# Substitutions in a minibinder against Fc gamma receptor IIIa

The target was Fc gamma receptor IIIa.

Target sequence: MWQLLLPTALLLLVSAGMRTEDLPKAVVFLEPQWYRVLEKDSVTLKCQGAYSPEDNSTQWFHNESLISSQASSYFIDAATVDDSGEYRCQTNLSTLSDPVQLEVHIVPLN

Starting binder sequence: SNHINLVAKLAAELTRIAEERAKGSEKDEYKAKAIREISKQVIKRAKKDPKLAIKRLKEIIKVAKGPDGVQGAFNLLVDLLDAL

In silico complex, binder last:
Amino acid sequence: MWQLLLPTALLLLVSAGMRTEDLPKAVVFLEPQWYRVLEKDSVTLKCQGAYSPEDNSTQWFHNESLISSQASSYFIDAATVDDSGEYRCQTNLSTLSDPVQLEVHIVPLN
Amino acid sequence: SNHINLVAKLAAELTRIAEERAKGSEKDEYKAKAIREISKQVIKRAKKDPKLAIKRLKEIIKVAKGPDGVQGAFNLLVDLLDAL
Repeated sequence: MWQLLLPTALLLLVSAGMRTEDLPKAVVFLEPQWYRVLEKDSVTLKCQGAYSPEDNSTQWFHNESLISSQASSYFIDAATVDDSGEYRCQTNLSTLSDPVQLEVHIVPLN
Repeated sequence: SNHINLVAKLAAELTRIAEERAKGSEKDEYKAKAIREISKQVIKRAKKDPKLAIKRLKEIIKVAKGPDGVQGAFNLLVDLLDAL
């Protein structure tokens, strides 16, 4: 009995042909596409990745720190210099994305 | 010399276009002001490579007139400043 369960489990893994290092990378997109913004600009980051039925959350990272948002879109309503840096996303069925840079600039208004 | 004069003319044209395109949008007016200030620095640095500045400013002017408008022009102008 146990020997049939062991070959069946191995066959299922092999027949799927997929391991975690073989999953496609998630992709971060900026909207608007331009990575340099001014302070108080609105920016949307979108995560393109695969989700399982059990887990449709998104993990967001800013400068390698986990952000509390789990939505597939991360909104920055009014950019500050602290929002600058590298953003990555990950989903249950996608590996960690390449970084996307955001640069928030300040220009004197006089 | 005549190259630097052309850089200054193109930078002024870019600034004029950005300010015209920004009318009616506070965020775009701020970007147009940023373009004006950065253009001053481009003129100062362009002595090192005035032909690069001329080529890139012509391209940036085309972007400023297009759908990316002032946002695209701002990004490309900062790229040019960094390259000079």

All structures and effects on binding were predicted by computation rather than measured.

## 1. Asp79Val

Asp79Val was predicted to bind far worse than the starting design, which remained the template, meaning the best design so far. Asp79, in binder helix 4, had formed a salt bridge with target Arg36. The candidate could not be placed reliably, but a branched, nonpolar side chain may have suited this polar spot poorly.

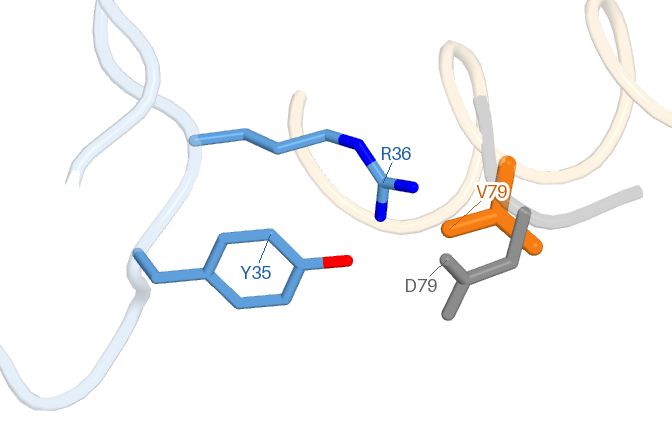
Asp79Val near target Tyr35 and Arg36, with the old side chain gray, the new one orange and target residues blue. Dashes in these pictures mark polar contacts in a single prediction; the text counts only contacts that most of the models share.

## 2. Asp68Phe

The predicted effect of Asp68Phe was strongly negative. From a binder loop, Asp68 had rested against target Trp34 and hydrogen-bonded to it. No dependable binding mode emerged with phenylalanine, perhaps because its ring needed too much room.

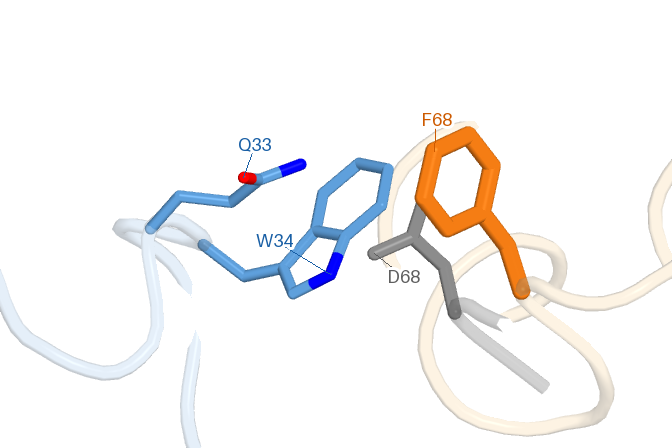
Asp68Phe beside target Gln33 and Trp34.

## 3. Phe74Asn

With Phe74Asn, the modelled interaction became much weaker. Phe74, in helix 4, had lain across target Arg36, Val37, Leu38 and His105. The candidate's placement was uncertain, but a small polar amide probably could not cover this strand surface as the ring had.

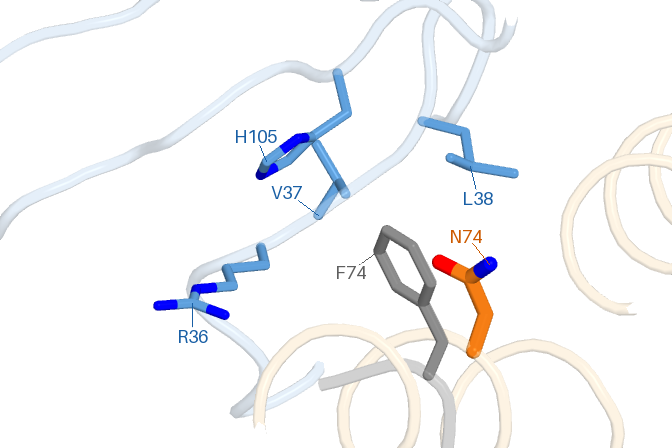
Phe74Asn with target Arg36, Val37, Leu38 and His105.

## 4. Gln71Val/Asn75Glu

Gln71Val/Asn75Glu was predicted to bind far worse. Both original helix 4 residues had touched target Trp34 and hydrogen-bonded to the backbone of target Arg36. Neither new side chain can ordinarily donate a hydrogen bond, which may have mattered, but the pose was unreliable and the two effects could not be separated.

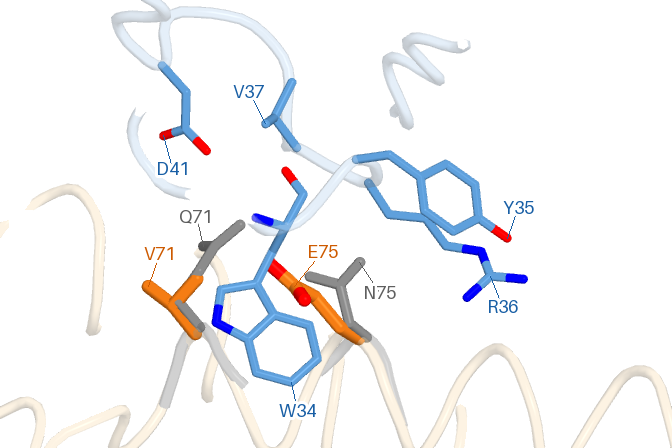
Gln71Val/Asn75Glu laid onto the template's pose, near target Trp34, Tyr35, Arg36, Val37 and Asp41.

## 5. Gly72Phe

Gly72Phe had a large negative predicted effect. Gly72, in helix 4, had only grazed target Trp34. A bulky ring here may have kept the helix from approaching the target, although no trustworthy pose was available to show it.

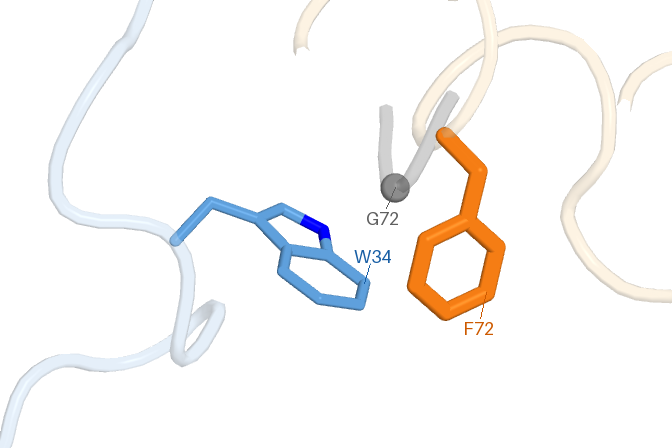
Gly72Phe beside target Trp34.

## 6. Asp68Thr

The modelled interaction weakened with Asp68Thr. Threonine still leaned on target Trp34 but lacked the aspartate's hydrogen bond. Losing that bond with nothing gained in return plausibly explained the decline.

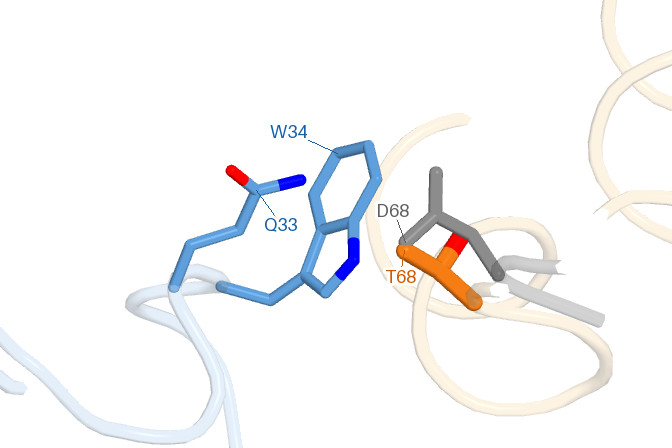
Asp68Thr near target Gln33 and Trp34.

## 7. Asp68His/Leu76Val

Asp68His/Leu76Val was predicted to bind worse. His68 touched target Pro32 instead of Trp34, while the shorter Val76 in helix 4 hardly reached the tryptophan that leucine had contacted. Binder Lys27 gained a hydrogen bond to the target Lys40 backbone, but packing on target Arg36, Leu38 and Leu109 was reduced. Either substitution could have been responsible.

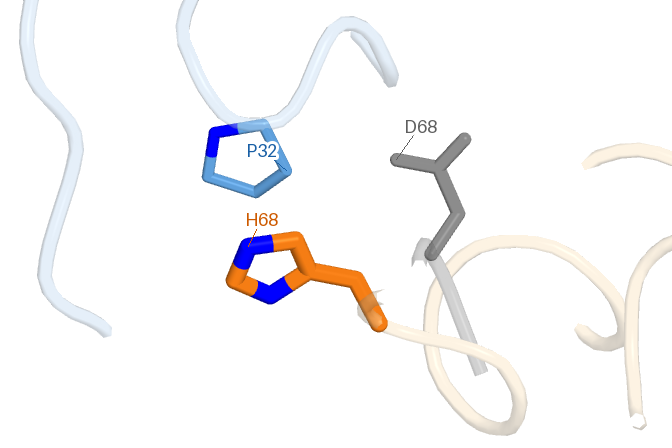
Asp68His near target Pro32, with the old binder laid onto the new pose.

## 8. Val78Met

The predicted effect of Val78Met was positive, and this candidate became the template. In helix 4, valine had touched only target Arg36, whereas methionine also reached target His105. Its longer, flexible side chain probably spanned the two strand residues better. Binder Asp79 also gained a hydrogen bond to target Tyr35, while binder Asn75 lost the one from its own backbone to target Arg36.

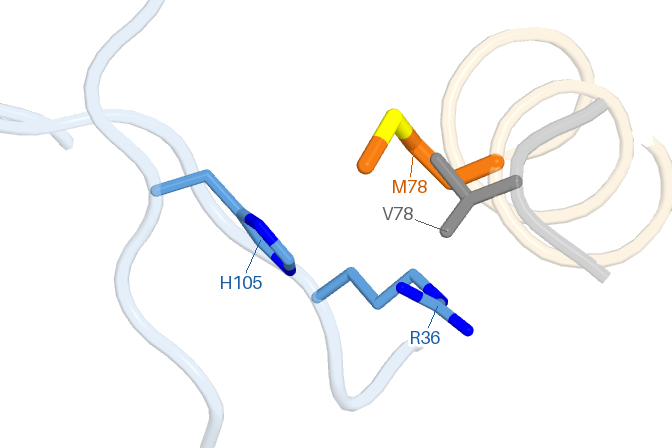
Val78Met with target Arg36 and His105.

## 9. Ala34Lys/Ile38Met

Ala34Lys/Ile38Met made the modelled interaction much weaker. In helix 2, Ala34 had nestled against target Leu38 and Val107, and Ile38 had brushed the latter. Neither replacement held a steady contact, and binder Tyr30 and Lys33 left target Leu109. A long, charged lysine seemed ill suited to this hydrophobic patch, though methionine may have contributed.

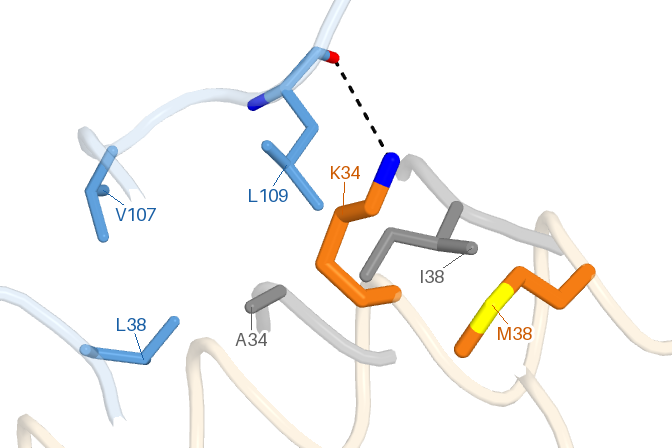
Ala34Lys/Ile38Met near target Leu38, Val107 and Leu109.

## 10. Lys31Tyr/Asp68Gly

Lys31Tyr/Asp68Gly was predicted to bind better, and both substitutions joined Val78Met in the template. Lys31, in helix 2, had touched target Leu38 and formed a salt bridge with target Asp41. Tyrosine lay against target Val37, Leu38 and Asp41, hydrogen-bonding to that aspartate and to the leucine's backbone.

Gly68 gave up the hydrogen bond and most of the contact with target Trp34, and binder Gln71 lost its bond to the target Arg36 backbone. Tyrosine's combination of a broad ring and a hydroxyl may have outweighed these losses, but neither substitution was tested alone.

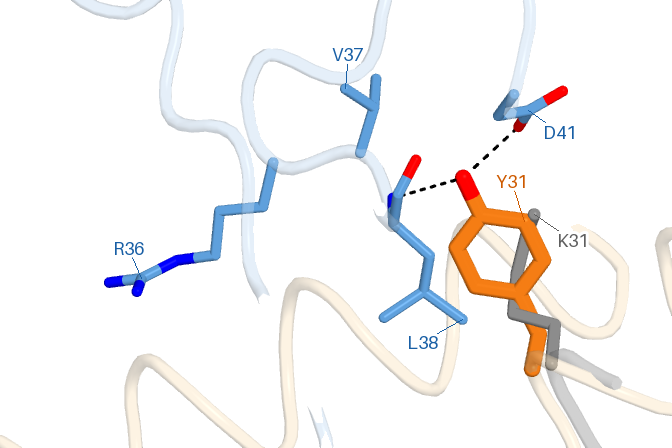
Lys31Tyr with target Arg36, Val37, Leu38 and Asp41.

## 11. Lys33Met/Asp79Leu

For Lys33Met/Asp79Leu, the predicted effect was strongly negative. Met33, in helix 2, kept the lysine's contact with target Leu109. Leu79 lost both the hydrogen bond to target Tyr35 and the salt bridge with target Arg36. Together with Asp79Val, this suggested that bulky nonpolar groups fitted position 79 poorly, without ruling out a cost from methionine.

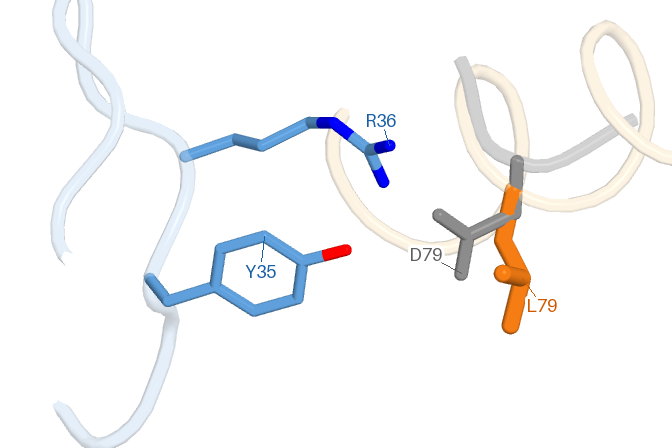
Asp79Leu beside target Tyr35 and Arg36.

## 12. Ala34Ile/Asn75Trp

The candidate carrying Ala34Ile/Asn75Trp was predicted to bind far worse. Ile34 did not hold the alanine's contacts with target Leu38 and Val107. Trp75 kept a hydrogen bond to the target Arg36 backbone but left target Trp34, spreading over target Arg36, Val37, Leu38 and His105. The binder shifted, and its Phe74 came away from that arginine.

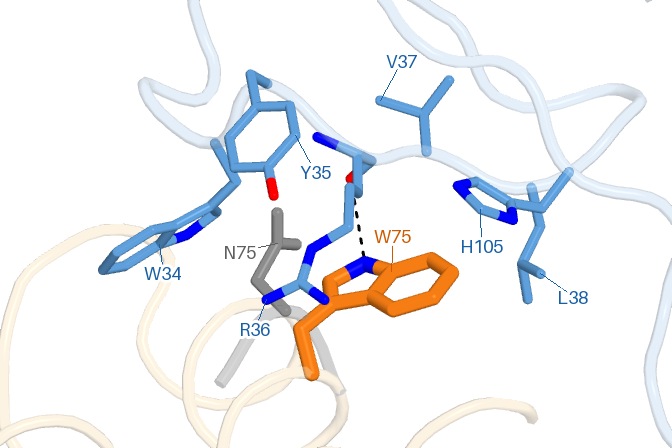
Asn75Trp, from the double substitution, with target Trp34 through Leu38 and His105.

## 13. Asn75Trp

Asn75Trp on its own made the modelled interaction far weaker. Tryptophan made the same contacts as in the previous candidate, the pose shifted again, and binder Ala34 lost target Leu38 and Val107 despite being unchanged. This substitution therefore sufficed for a large loss. The ring probably competed for the surface that binder Phe74 covered, gaining local contacts at the expense of helix 2.

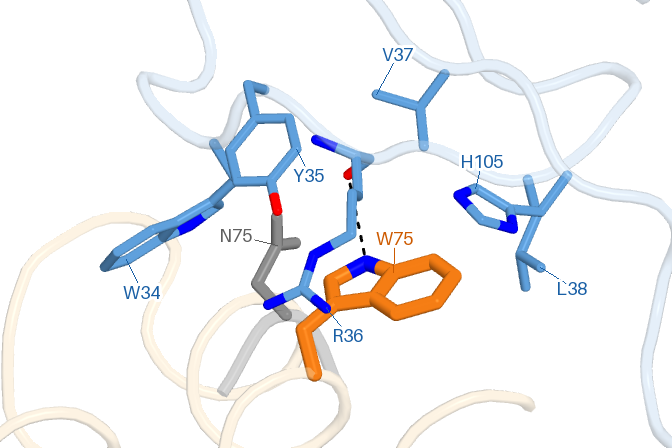
Asn75Trp with target Trp34 through Leu38 and His105.

## 14. Asp79Val/Asp82Lys

Asp79Val/Asp82Lys had a strongly negative predicted effect. Both helix 4 aspartates had formed salt bridges with target Arg36. Val79 scarcely reached it, and Lys82 placed a positive charge nearby while pairing with target Glu103. Repulsion may have added to the harm, although Asp79Val alone had already fared badly in the starting design.

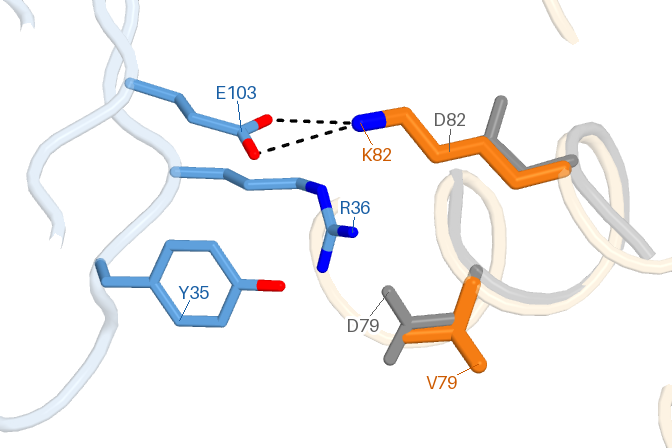
Asp79Val/Asp82Lys near target Tyr35, Arg36 and Glu103.

## 15. Tyr31His

Tyr31His was predicted to bind much worse. Histidine still touched target Leu38 and hydrogen-bonded to target Asp41, but lost the packing against target Val37 and Asp41 and the bond to the leucine's backbone. The smaller ring apparently lacked the necessary reach, supporting a specific role for tyrosine.

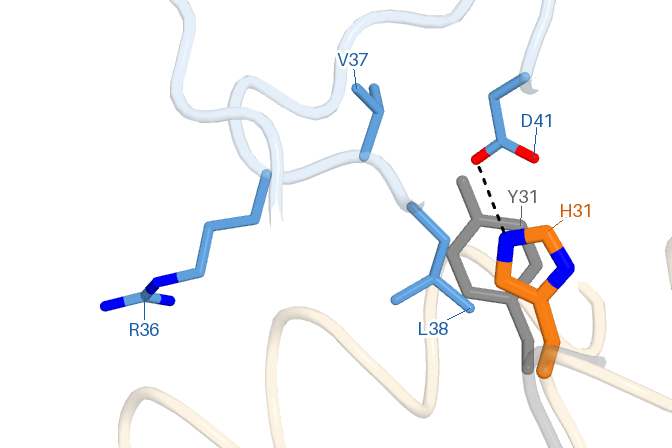
Tyr31His with target Arg36, Val37, Leu38 and Asp41.

## 16. Asp79Gly/Asp82Ile

With Asp79Gly/Asp82Ile, the modelled interaction grew stronger, and both substitutions entered the template. The salt bridges to target Arg36 and the hydrogen bond to target Tyr35 disappeared. Both new residues merely skimmed the arginine, and Ile82 also brushed target Glu103, so local contacts did not explain the gain.

Elsewhere, binder Tyr30 gained a hydrogen bond to the target Glu39 backbone, and binder Glu37 and Ile38 settled against target Leu109 and Val107, respectively. Binder Phe74 lost target His105. Helix 2 may have become better seated, and the salt bridges were evidently dispensable in this combination.

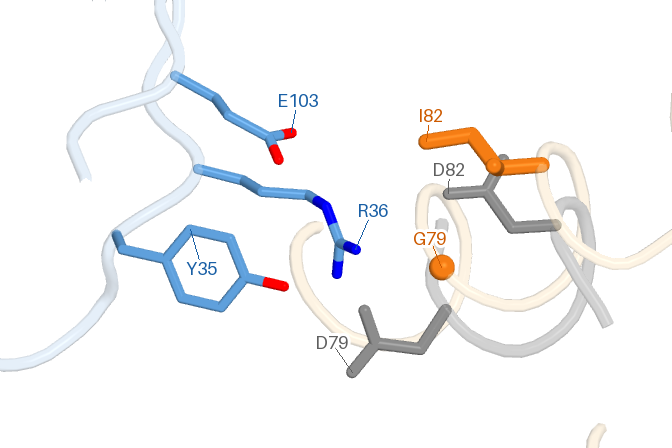
Asp79Gly/Asp82Ile near target Tyr35, Arg36 and Glu103.

## 17. Ala34Val/Met78Ile

The predicted effect of Ala34Val/Met78Ile was negative. Val34 kept the alanine's contacts and added target Leu109, while Ile78 held target Arg36 but lost His105. Binder Tyr30 also lost its bond to target Glu39, and binder Tyr31 its contact with target Val37. Isoleucine may have lacked methionine's reach, or valine may have nudged helix 2 aside.

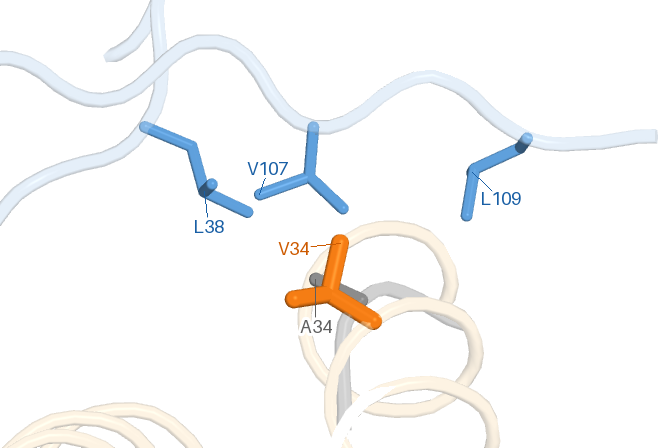
Ala34Val with target Leu38, Val107 and Leu109.

## What the target wants from a binder

The best design was candidate 16, which carried Lys31Tyr/Asp68Gly/Val78Met/Asp79Gly/Asp82Ile. It was predicted to bind far better than the start, with a confidently modelled interface.

Final binder sequence: SNHINLVAKLAAELTRIAEERAKGSEKDEYYAKAIREISKQVIKRAKKDPKLAIKRLKEIIKVAKGPGGVQGAFNLLMGLLIAL

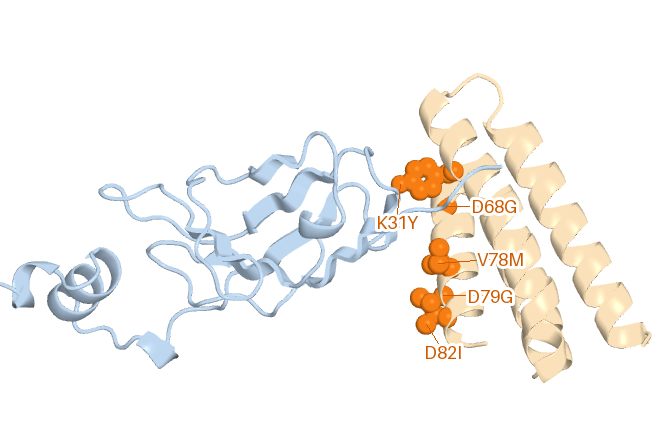
The final complex, with the target pale blue, the binder pale orange and side chains that differ from the start as orange spheres.

In binder helix 2, the predictions favored tyrosine at 31, for packing and hydrogen bonding around target Leu38 and Asp41, and a small alanine at 34 against target Leu38 and Val107. Binder Tyr30, Lys33, Glu37 and Ile38 extended this face over target Val107 and Leu109, while binder Lys27 paired with target Asp41.

In helix 4, they favored an aromatic ring at 74 across the target strands, amides at 71 and 75 by target Trp34 and Arg36, and a long, flexible methionine at 78 reaching target His105. Glycine at 68 was favored only in combination with Tyr31, and glycine at 79 with Ile82, as neither was tried alone.

The predictions disfavored large rings at binder positions 68, 72 and 75, asparagine at 74, histidine at 31, and valine or leucine at 79. Larger residues at 34 and lysine at 82 also fared poorly, though always alongside another substitution. Extra local contacts appeared to help only when both helices stayed well seated.